# Shaping a nanobody against a Mycolicibacterium glyoxalase-family protein

The target is a glyoxalase/bleomycin resistance/dioxygenase family protein from Mycolicibacterium, or possibly one domain of it. The site combines two helical stretches, rich in alanine and leucine, with neighbouring loops.

Target sequence: MNSEPELLAVTIFCANVSRSITFYEALGVQFDDDLHGGVGPVVIGLHPASERWPTTRTAISLTVPDLGLVTAALDALGVPWESVEGLSGKVIRTSDPVGSRVLLAQRV

Starting nanobody: QVQLVESGGGLVQAGGSLRLSCAASGSISNANTMGWYRQAPGKQRELVAAIFRSGLLVYADSVKGRFTLSRDNAKNTVYLQMNSLKPEDTAVYYCNVQAKEQYWGQGTQVTVSS

Predicted structure:
């Protein structure tokens, strides 16, 4: 029996849910009607921010099966990104619409 | 489970046009992307064009302005219109659907002669 906790979900509080959906979909996350999107066994949930629950500023690192598709999608959205120094073509850095840092690695 | 049926490849003179089609059979209601990749001999497979569920279109820089990807949702089909073809476009073109699983077609040869 595994006694360690398991991560089930994290919530991103968004200034604009539609904009955040578009961003995370460009990374390959598919959201259902409840705004839950799978990232492996973990769920990313999108929720409108409020005064009580302000926008989420965090850091997320993902592997993606085709980093070239992701960077092409970010370019089409006008979302800036940059290669991580010394890891060109393998790791990029970008920001989500509310300022969370997102690191994206090419899955090997 | 999804099956992909590709058509439209062939031999064409530089400056010419070809239209590739890829029809998906089976359930693709959860597909995030549909599109095309290509692989020339001795090179890595590279993105050509893809359309996201939202309608967002992406193109490789080398094909922008020359290739147009379109989708017919009623037929679950994507089309790649390839105009102003160059010898550098010579490759095997693969249809790709990314959903819960990733699906690839068998590939269709496109050969552009000088």
């Amino acid at each position: 029996m595994n006694s360690e906790p398991e991560l089930l979900a994290v919530t991103i509080f968004c200034a604009n849910v539609s904009r955040s959906i578009t961003f995370y979909e460009a990374l390959g996350v598919q959201f259902d009607d409840d705004l839950h999107g799978g990232v492996g066994p973990v769920v990313i949930g999108l929720h409108p921010a409020s005064e009580r629950w302000p926008t989420t500023r965090t850091a997320i690192s993902l592997t993606v099966p085709d980093l070239g598709l992701v960077t092409a999608a970010l370019d089409a959205l006008g979302v800036p990104w940059e290669s991580v120094e010394g890891l060109s073509g393998k790791v990029i850095r970008t920001s989500d619409p509310v300022g969370s840092r997102v690191l994206l690695a090419q899955r090997v | 489970q999804v099956q992909l049926v590709e058509s439209g490849g062939g031999l064409v003179q530089a400056g010419g046009s070809l239209r590739l089609s890829c029809a998906a059979s089976g359930s693709i209601s959860n597909a995030n992307t549909m599109g095309w990749y290509r692989q020339a001999p001795g090179k890595q497979r590279e993105l050509v064009a893809a359309i996201f569920r939202s309608g967002l279109l992406v193109y490789a820089d080398s094909v922008k302005g020359r290739f147009t990807l379109s989708r017919d949702n009623a037929k679950n089909t994507v089309y790649l219109q390839m105009n102003s073809l160059k010898p550098e476009d010579t490759a095997v073109y693969y249809c790709n659907v990314q959903a819960k699983e990733q699906y690839w077609g068998q590939g269709t040869q496109v050969t552009v002669s000088s």

Every structure and outcome here comes from computation, not from measured affinities. Numbering runs sequentially along each chain rather than following an antibody scheme.

At the start, binder residues Phe52, Leu56 and Val58 in CDR2 cover the helices. In the framework, Leu47 rests on target Leu69 and Tyr37 hydrogen-bonds to target Asp66. In CDR1, Asn30 makes a backbone hydrogen bond to target Gln30.

Each mutant is built from and compared with the reference, the best design so far. Substituted residues always belong to the binder, and the residues they touch belong to the target.

## CDR1, CDR2 and the helical surface

Asn32 in CDR1 grazes Glu25, Gly28, Val29 and Gln30, while Leu56 packs against Ala73 and Leu77. What affinity change is expected from Asn32Gly + Leu56Pro? A large decrease. No reliable pose emerges, perhaps because glycine loosens one loop while proline distorts the other.

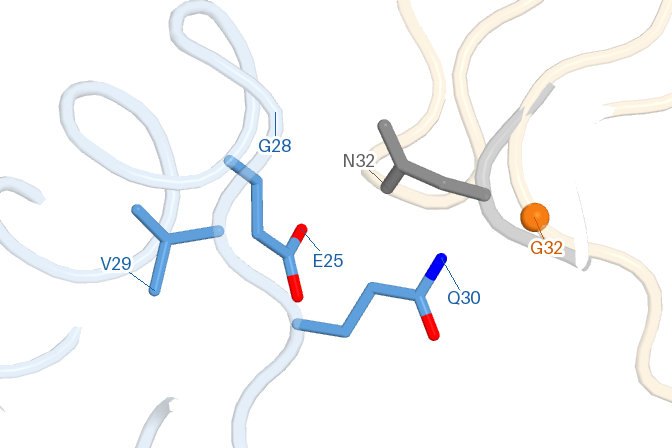
Asn32Gly, laid onto the earlier pose near Glu25 and Gly28–Gln30, with the old side chain gray, the new orange and target residues blue. Only one of the repeated predictions is pictured each time, with dashes for its possible hydrogen bonds; some don't hold up in repeat predictions, and the text doesn't count them.

Phe52 lies against Glu25, Ala26, Leu69 and Ala73, and Ser54 just reaches Glu25. How does Phe52Tyr + Ser54Asn rate for predicted binding? Most likely beneficial, and it becomes the reference. Tyr52 keeps the packing and hydrogen-bonds to the Ala26 backbone, Asn54 bonds to Glu25, and binder Arg53 bonds to Gln30. Adding polar anchors without sacrificing packing probably explains the gain.

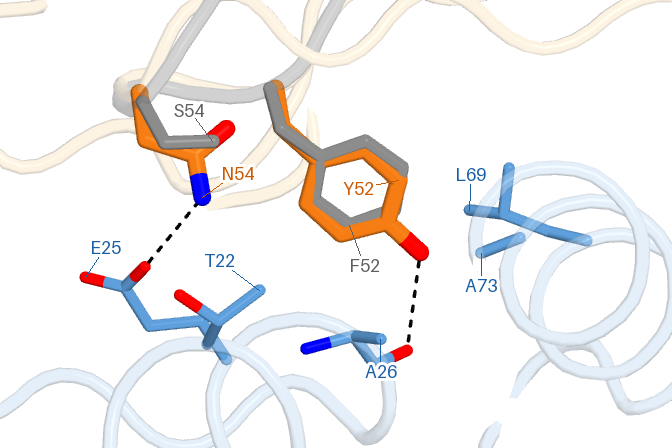
Phe52Tyr + Ser54Asn beside Glu25, Ala26, Leu69 and Ala73.

Leu56 covers Ala73 and Leu77, and Val58 covers Ala72 and Ala73. Does the prediction favour Leu56Phe + Val58Phe? It strongly disfavours the pair. The mutant has no dependable pose; two rings may be too bulky so close to the helix.

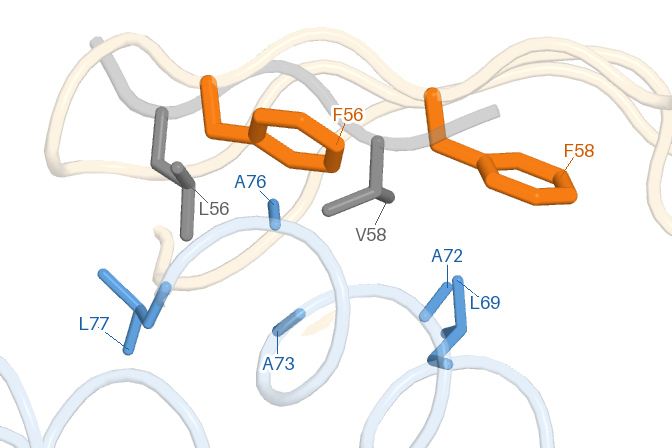
Leu56Phe + Val58Phe beside Ala72, Ala73, Ala76 and Leu77.

## Around target Glu25 and Gln30

Asn32 now rests on Gly28 and Gln30, while Ala99 in CDR3 has no steady partner. Does modelled binding survive Asn32Phe + Ala99Phe? Yes, and it improves, so both substitutions join the reference. Phe32 spreads across Glu25, Gly28, Val29 and Gln30, and Phe99 makes a backbone hydrogen bond to Gln30. Binder Asn30 and Arg53 lose their bonds to Gln30, but Arg53 forms a salt bridge with Glu25. Broader coverage of the loop plausibly helps, though neither substitution is tested alone.

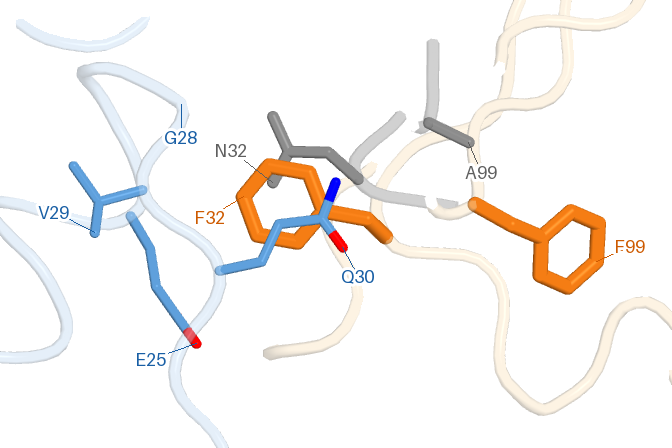
Asn32Phe + Ala99Phe beside Glu25 and Gly28–Gln30.

Tyr52 bonds to the Ala26 backbone, and Asn54 to Glu25. What should Tyr52Phe + Asn54Asp do to predicted affinity? Decrease it. Phe52 still packs against Ala26, Leu69 and Ala73 but lacks the bonding hydroxyl, and Asp54 brings a negative charge close to Glu25. Both probably cost something.

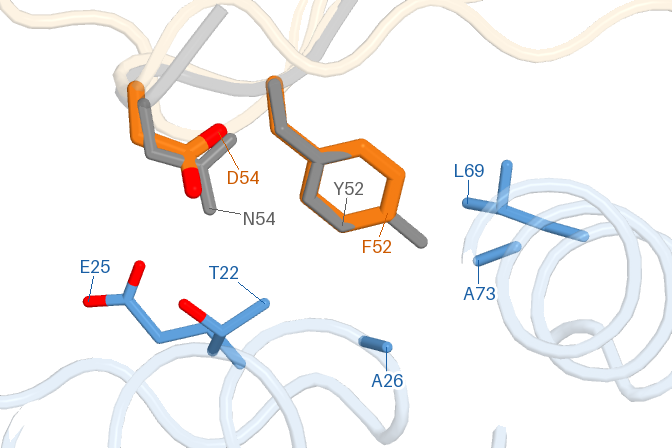
Tyr52Phe + Asn54Asp beside Glu25, Ala26, Leu69 and Ala73.

Phe32 covers Glu25 and the Gly28–Gln30 loop, and Arg53 pairs with Glu25. How does Phe32Leu + Arg53Val rate in the model? Most likely very harmful. No credible pose is found, so the lost ring and the lost charge cannot be weighed separately.

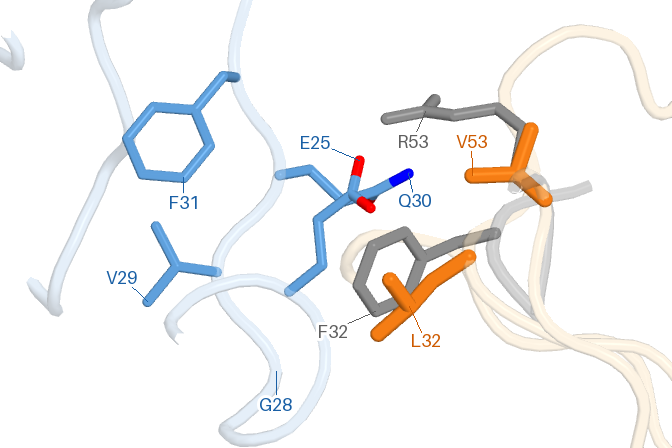
Phe32Leu + Arg53Val beside Glu25 and Gly28–Phe31.

Neither Thr33 nor Met34 in CDR1 touches the target steadily. Is Thr33Val + Met34Val expected to favour binding or disfavour it? To favour it, and this mutant becomes the reference. Val33 only brushes Leu69, Val34 has no steady contact, and Glu25 loses both the Arg53 salt bridge and its packing with Tyr52. The contacts do not explain the gain.

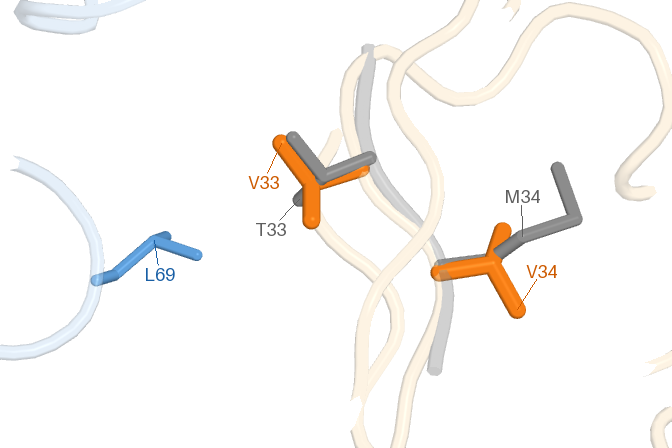
Thr33Val + Met34Val near Leu69.

## Binder positions 32 and 52 and their surroundings

Phe32 spans Glu25 and the loop, while Leu56 now reaches Ala73, Ala76 and Leu77. Does predicted binding survive Phe32Thr + Leu56Val intact? No, it weakens greatly. Thr32 packs on and bonds to Gln30 alone, and Val56 keeps only Leu77. Binder Val33 settles on Leu69 and both lost Glu25 contacts return, but these apparently cannot make up for two shorter side chains.

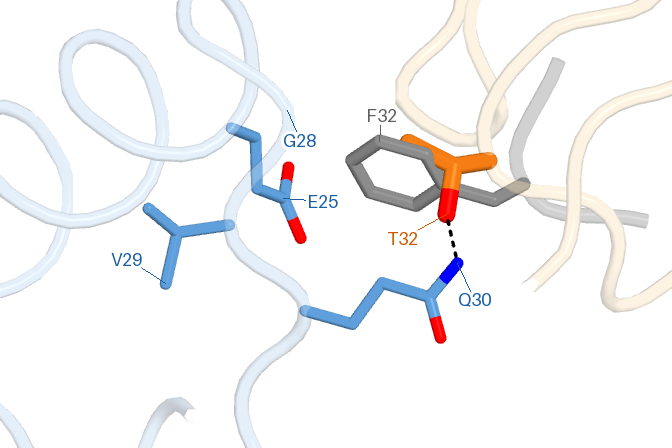
Phe32Thr beside Glu25 and Gly28–Gln30.

Phe32 lies along the loop, and Tyr52 holds the Ala26 backbone. What affinity change is expected from Phe32Met + Tyr52Phe? A steep drop. Met32 reaches Glu25 and Gln30 but misses Gly28 and Val29, while Phe52 keeps its packing without the hydrogen bond. A flexible chain may be a poor stand-in for a flat ring.

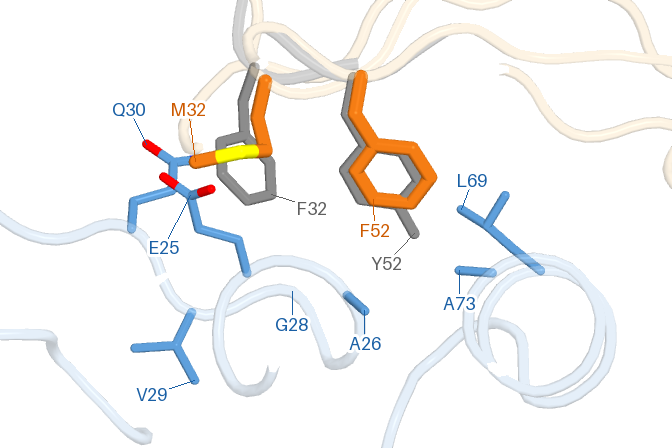
Phe32Met + Tyr52Phe beside Glu25, Ala26, Gly28–Gln30, Leu69 and Ala73.

Phe32 and Asn54 both meet Glu25, by packing and hydrogen bonding respectively. How does restoring the starting residues, Phe32Asn + Asn54Ser, rate for modelled binding? Very harmful, most likely. Asn32 packs only on Gln30, and serine seems too short to do more than graze Glu25.

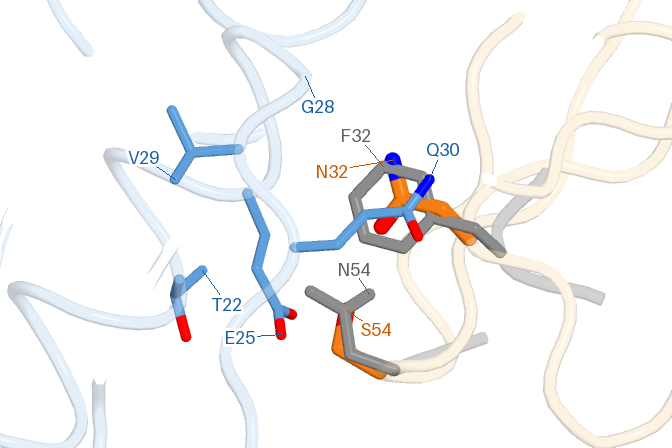
Phe32Asn + Asn54Ser beside Thr22, Glu25 and Gly28–Gln30.

Phe32 covers the loop, whereas Tyr59 in CDR2 skims Ala72. Does the prediction favour Phe32Tyr + Tyr59Glu? It heavily disfavours them. Tyr32 retains only Gln30, and Glu59 finds no steady partner. The added hydroxyl may displace the ring, although the new charge could also matter.

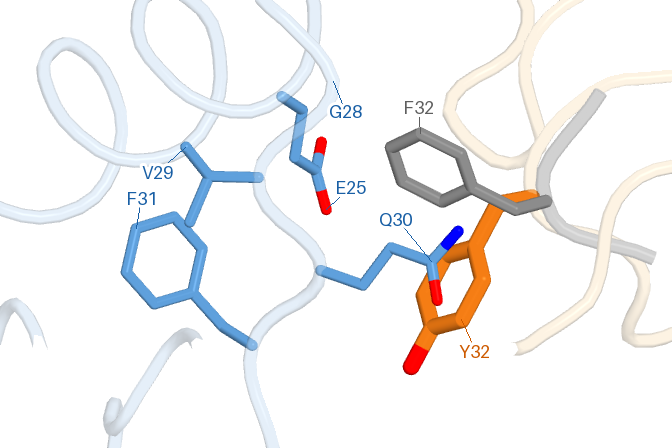
Phe32Tyr beside Glu25 and Gly28–Phe31.

Tyr52 sits against Ala26, Leu69 and Ala73, and Phe99 makes its backbone bond to Gln30. Does computed binding survive Tyr52Arg + Phe99Tyr? No, it falls sharply, with no trustworthy pose. A charged arginine probably suits this nonpolar patch poorly, but Tyr99 may contribute.

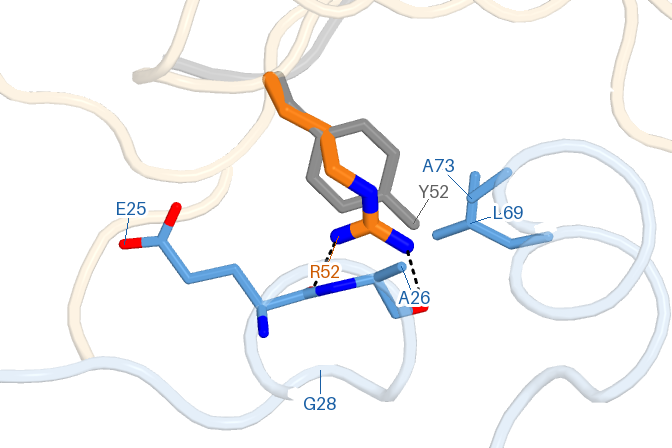
Tyr52Arg beside Glu25, Ala26, Gly28, Leu69 and Ala73.

Phe32 packs on the loop and Tyr52 bridges the helices. What is the expected affinity change for Phe32Asn + Tyr52Phe? A large decrease. Asn32 holds only Gln30, Phe52 keeps just Leu69 and Ala73, and binder Phe99 loses its bond to Gln30. The grip on the stretch from Glu25 to Gln30 seems to loosen as a whole.

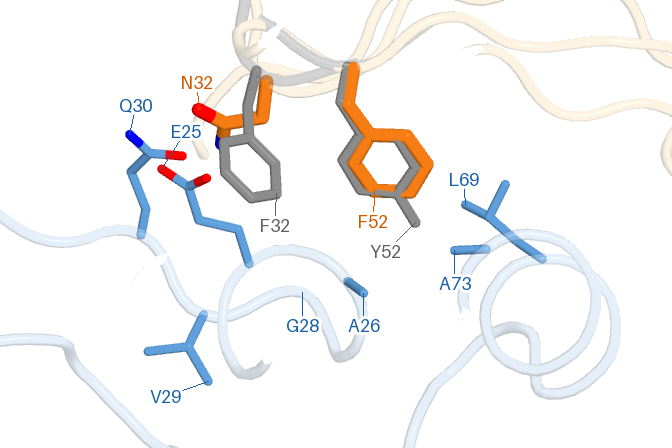
Phe32Asn + Tyr52Phe beside Glu25, Ala26, Gly28–Gln30, Leu69 and Ala73.

## The helix faces and the adjoining loop

Leu56 nestles against Ala73, Ala76 and Leu77, and Gln98 in CDR3 brushes Leu69. How does Leu56Trp + Gln98Phe rate in the prediction? Most likely very harmful. No convincing pose appears, and either added ring could be crowding the interface.

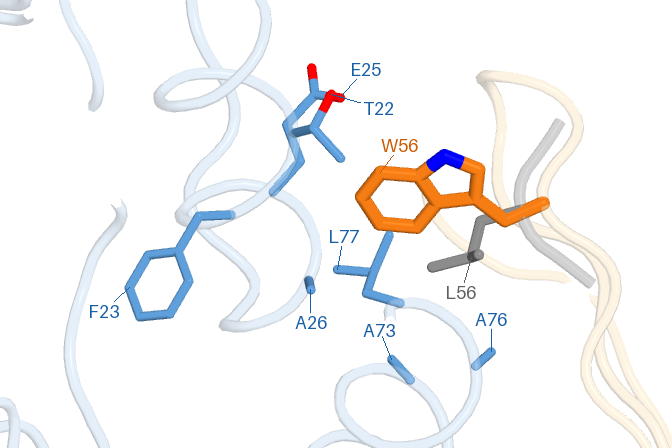
Leu56Trp beside Ala26, Ala73, Ala76 and Leu77.

Phe32 lies over Glu25 and the loop, while Asn54 bonds to Glu25. Is Phe32Thr + Asn54Lys predicted to favour binding? No, it strongly disfavours it. Thr32 bonds to Gln30 but gives up the packing, and Lys54 merely grazes Ile21 and Glu25, even as binder Arg53 regains its salt bridge. Opposite charges evidently do not guarantee a pairing.

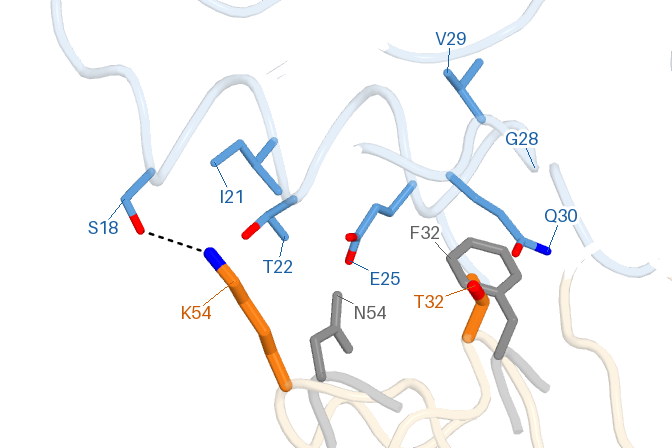
Phe32Thr + Asn54Lys beside Ile21, Glu25 and Gly28–Gln30.

Tyr52 packs between the helices and bonds to Ala26, while Lys100 in CDR3 skims Gln30. Does modelled binding survive Tyr52Ile + Lys100Asn intact? No, it weakens severely. Asn100 still skims Gln30, but Ile52 only brushes Glu25 and Ala73. Losing tyrosine's reach and hydroxyl is the likelier cause.

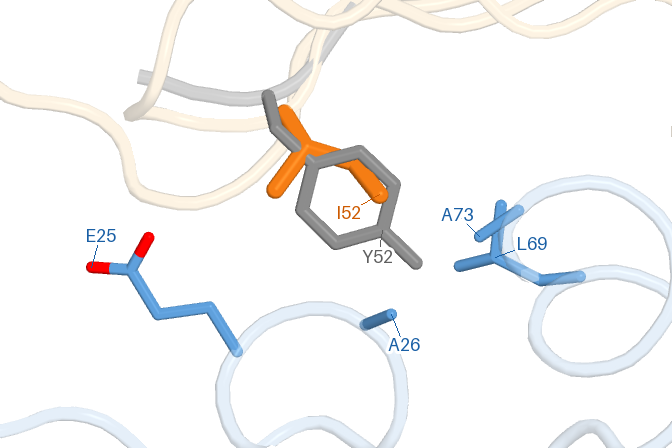
Tyr52Ile beside Glu25, Ala26, Leu69 and Ala73.

Phe32 covers Glu25 and the loop, and Tyr59 lightly touches Ala72. What affinity change is expected from Phe32Arg + Tyr59Phe? A decrease. Phe59 keeps its light touch, but Arg32 packs only on Gly28, and binder Phe99 loses its bond to Gln30. Reduced loop coverage probably accounts for it.

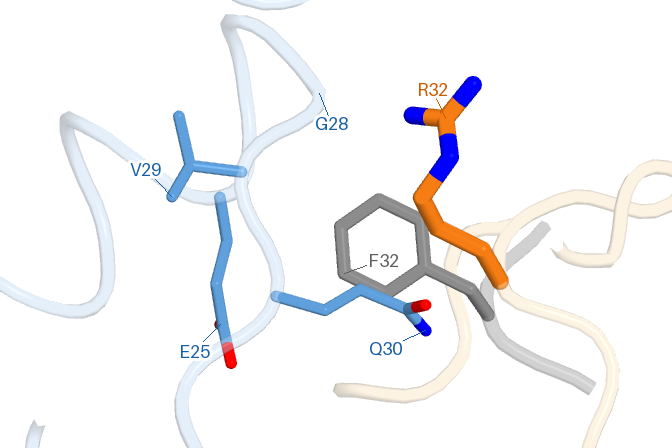
Phe32Arg beside Glu25 and Gly28–Gln30.

Phe32 rests along the loop, while Leu57 in CDR2 grazes Ala76. How does Phe32Trp + Leu57Val rate for predicted binding? Very harmful, most likely. Val57 still grazes Ala76, but Trp32 packs only on Gln30, suggesting that the larger ring cannot settle where phenylalanine does.

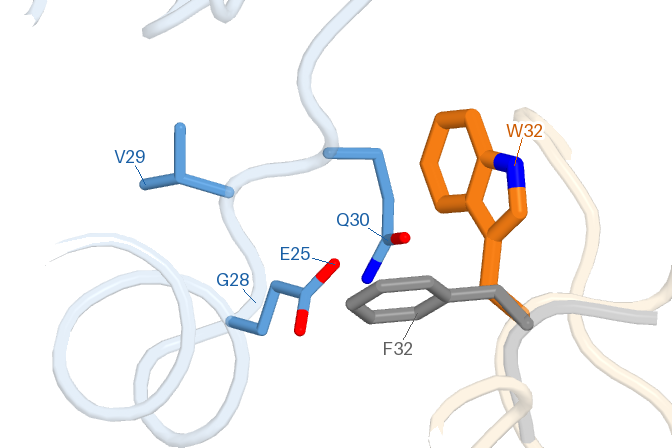
Phe32Trp beside Glu25 and Gly28–Gln30.

## What this target wants

The best design carries Asn32Phe + Thr33Val + Met34Val + Phe52Tyr + Ser54Asn + Ala99Phe. It has a confidently modelled interface and is predicted to bind far better than the start.

Final nanobody: QVQLVESGGGLVQAGGSLRLSCAASGSISNAFVVGWYRQAPGKQRELVAAIYRNGLLVYADSVKGRFTLSRDNAKNTVYLQMNSLKPEDTAVYYCNVQFKEQYWGQGTQVTVSS

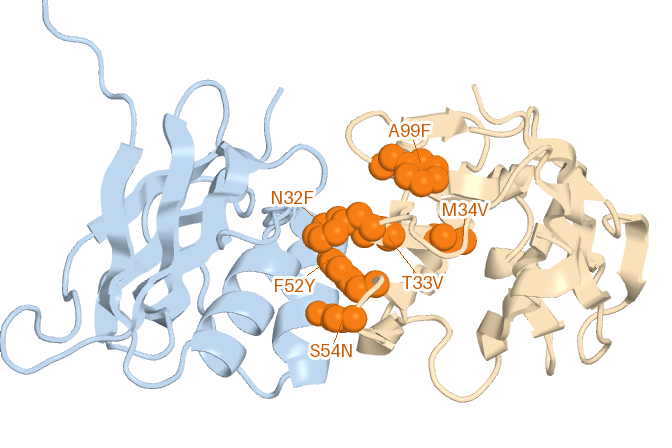
The final complex, with the target pale blue, the binder pale orange and side chains that differ from the start as orange spheres.

Because substitutions come in pairs, individual preferences are inferences. The predictions favour phenylalanine at binder position 32, where no alternative matches its coverage of Glu25 and the Gly28–Gln30 loop. They favour tyrosine at 52, with its ring on Ala26, Leu69 and Ala73 and its hydroxyl available to the Ala26 backbone, and a neutral asparagine at 54 to bond with Glu25.

Medium-sized aliphatic side chains, Leu56 and Val58, suit the helix from Ala72 to Leu77. Binder Phe99 supplies a backbone bond to Gln30, while the untested framework residues Tyr37 and Leu47 hold Asp66 and Leu69. The valines at 33 and 34 are favoured together, for reasons the contacts leave open.

The predictions argue against bulky rings at 56 and 58, proline or valine at 56, a charge at 54, and replacing Phe32 or Tyr52, even with close chemical relatives.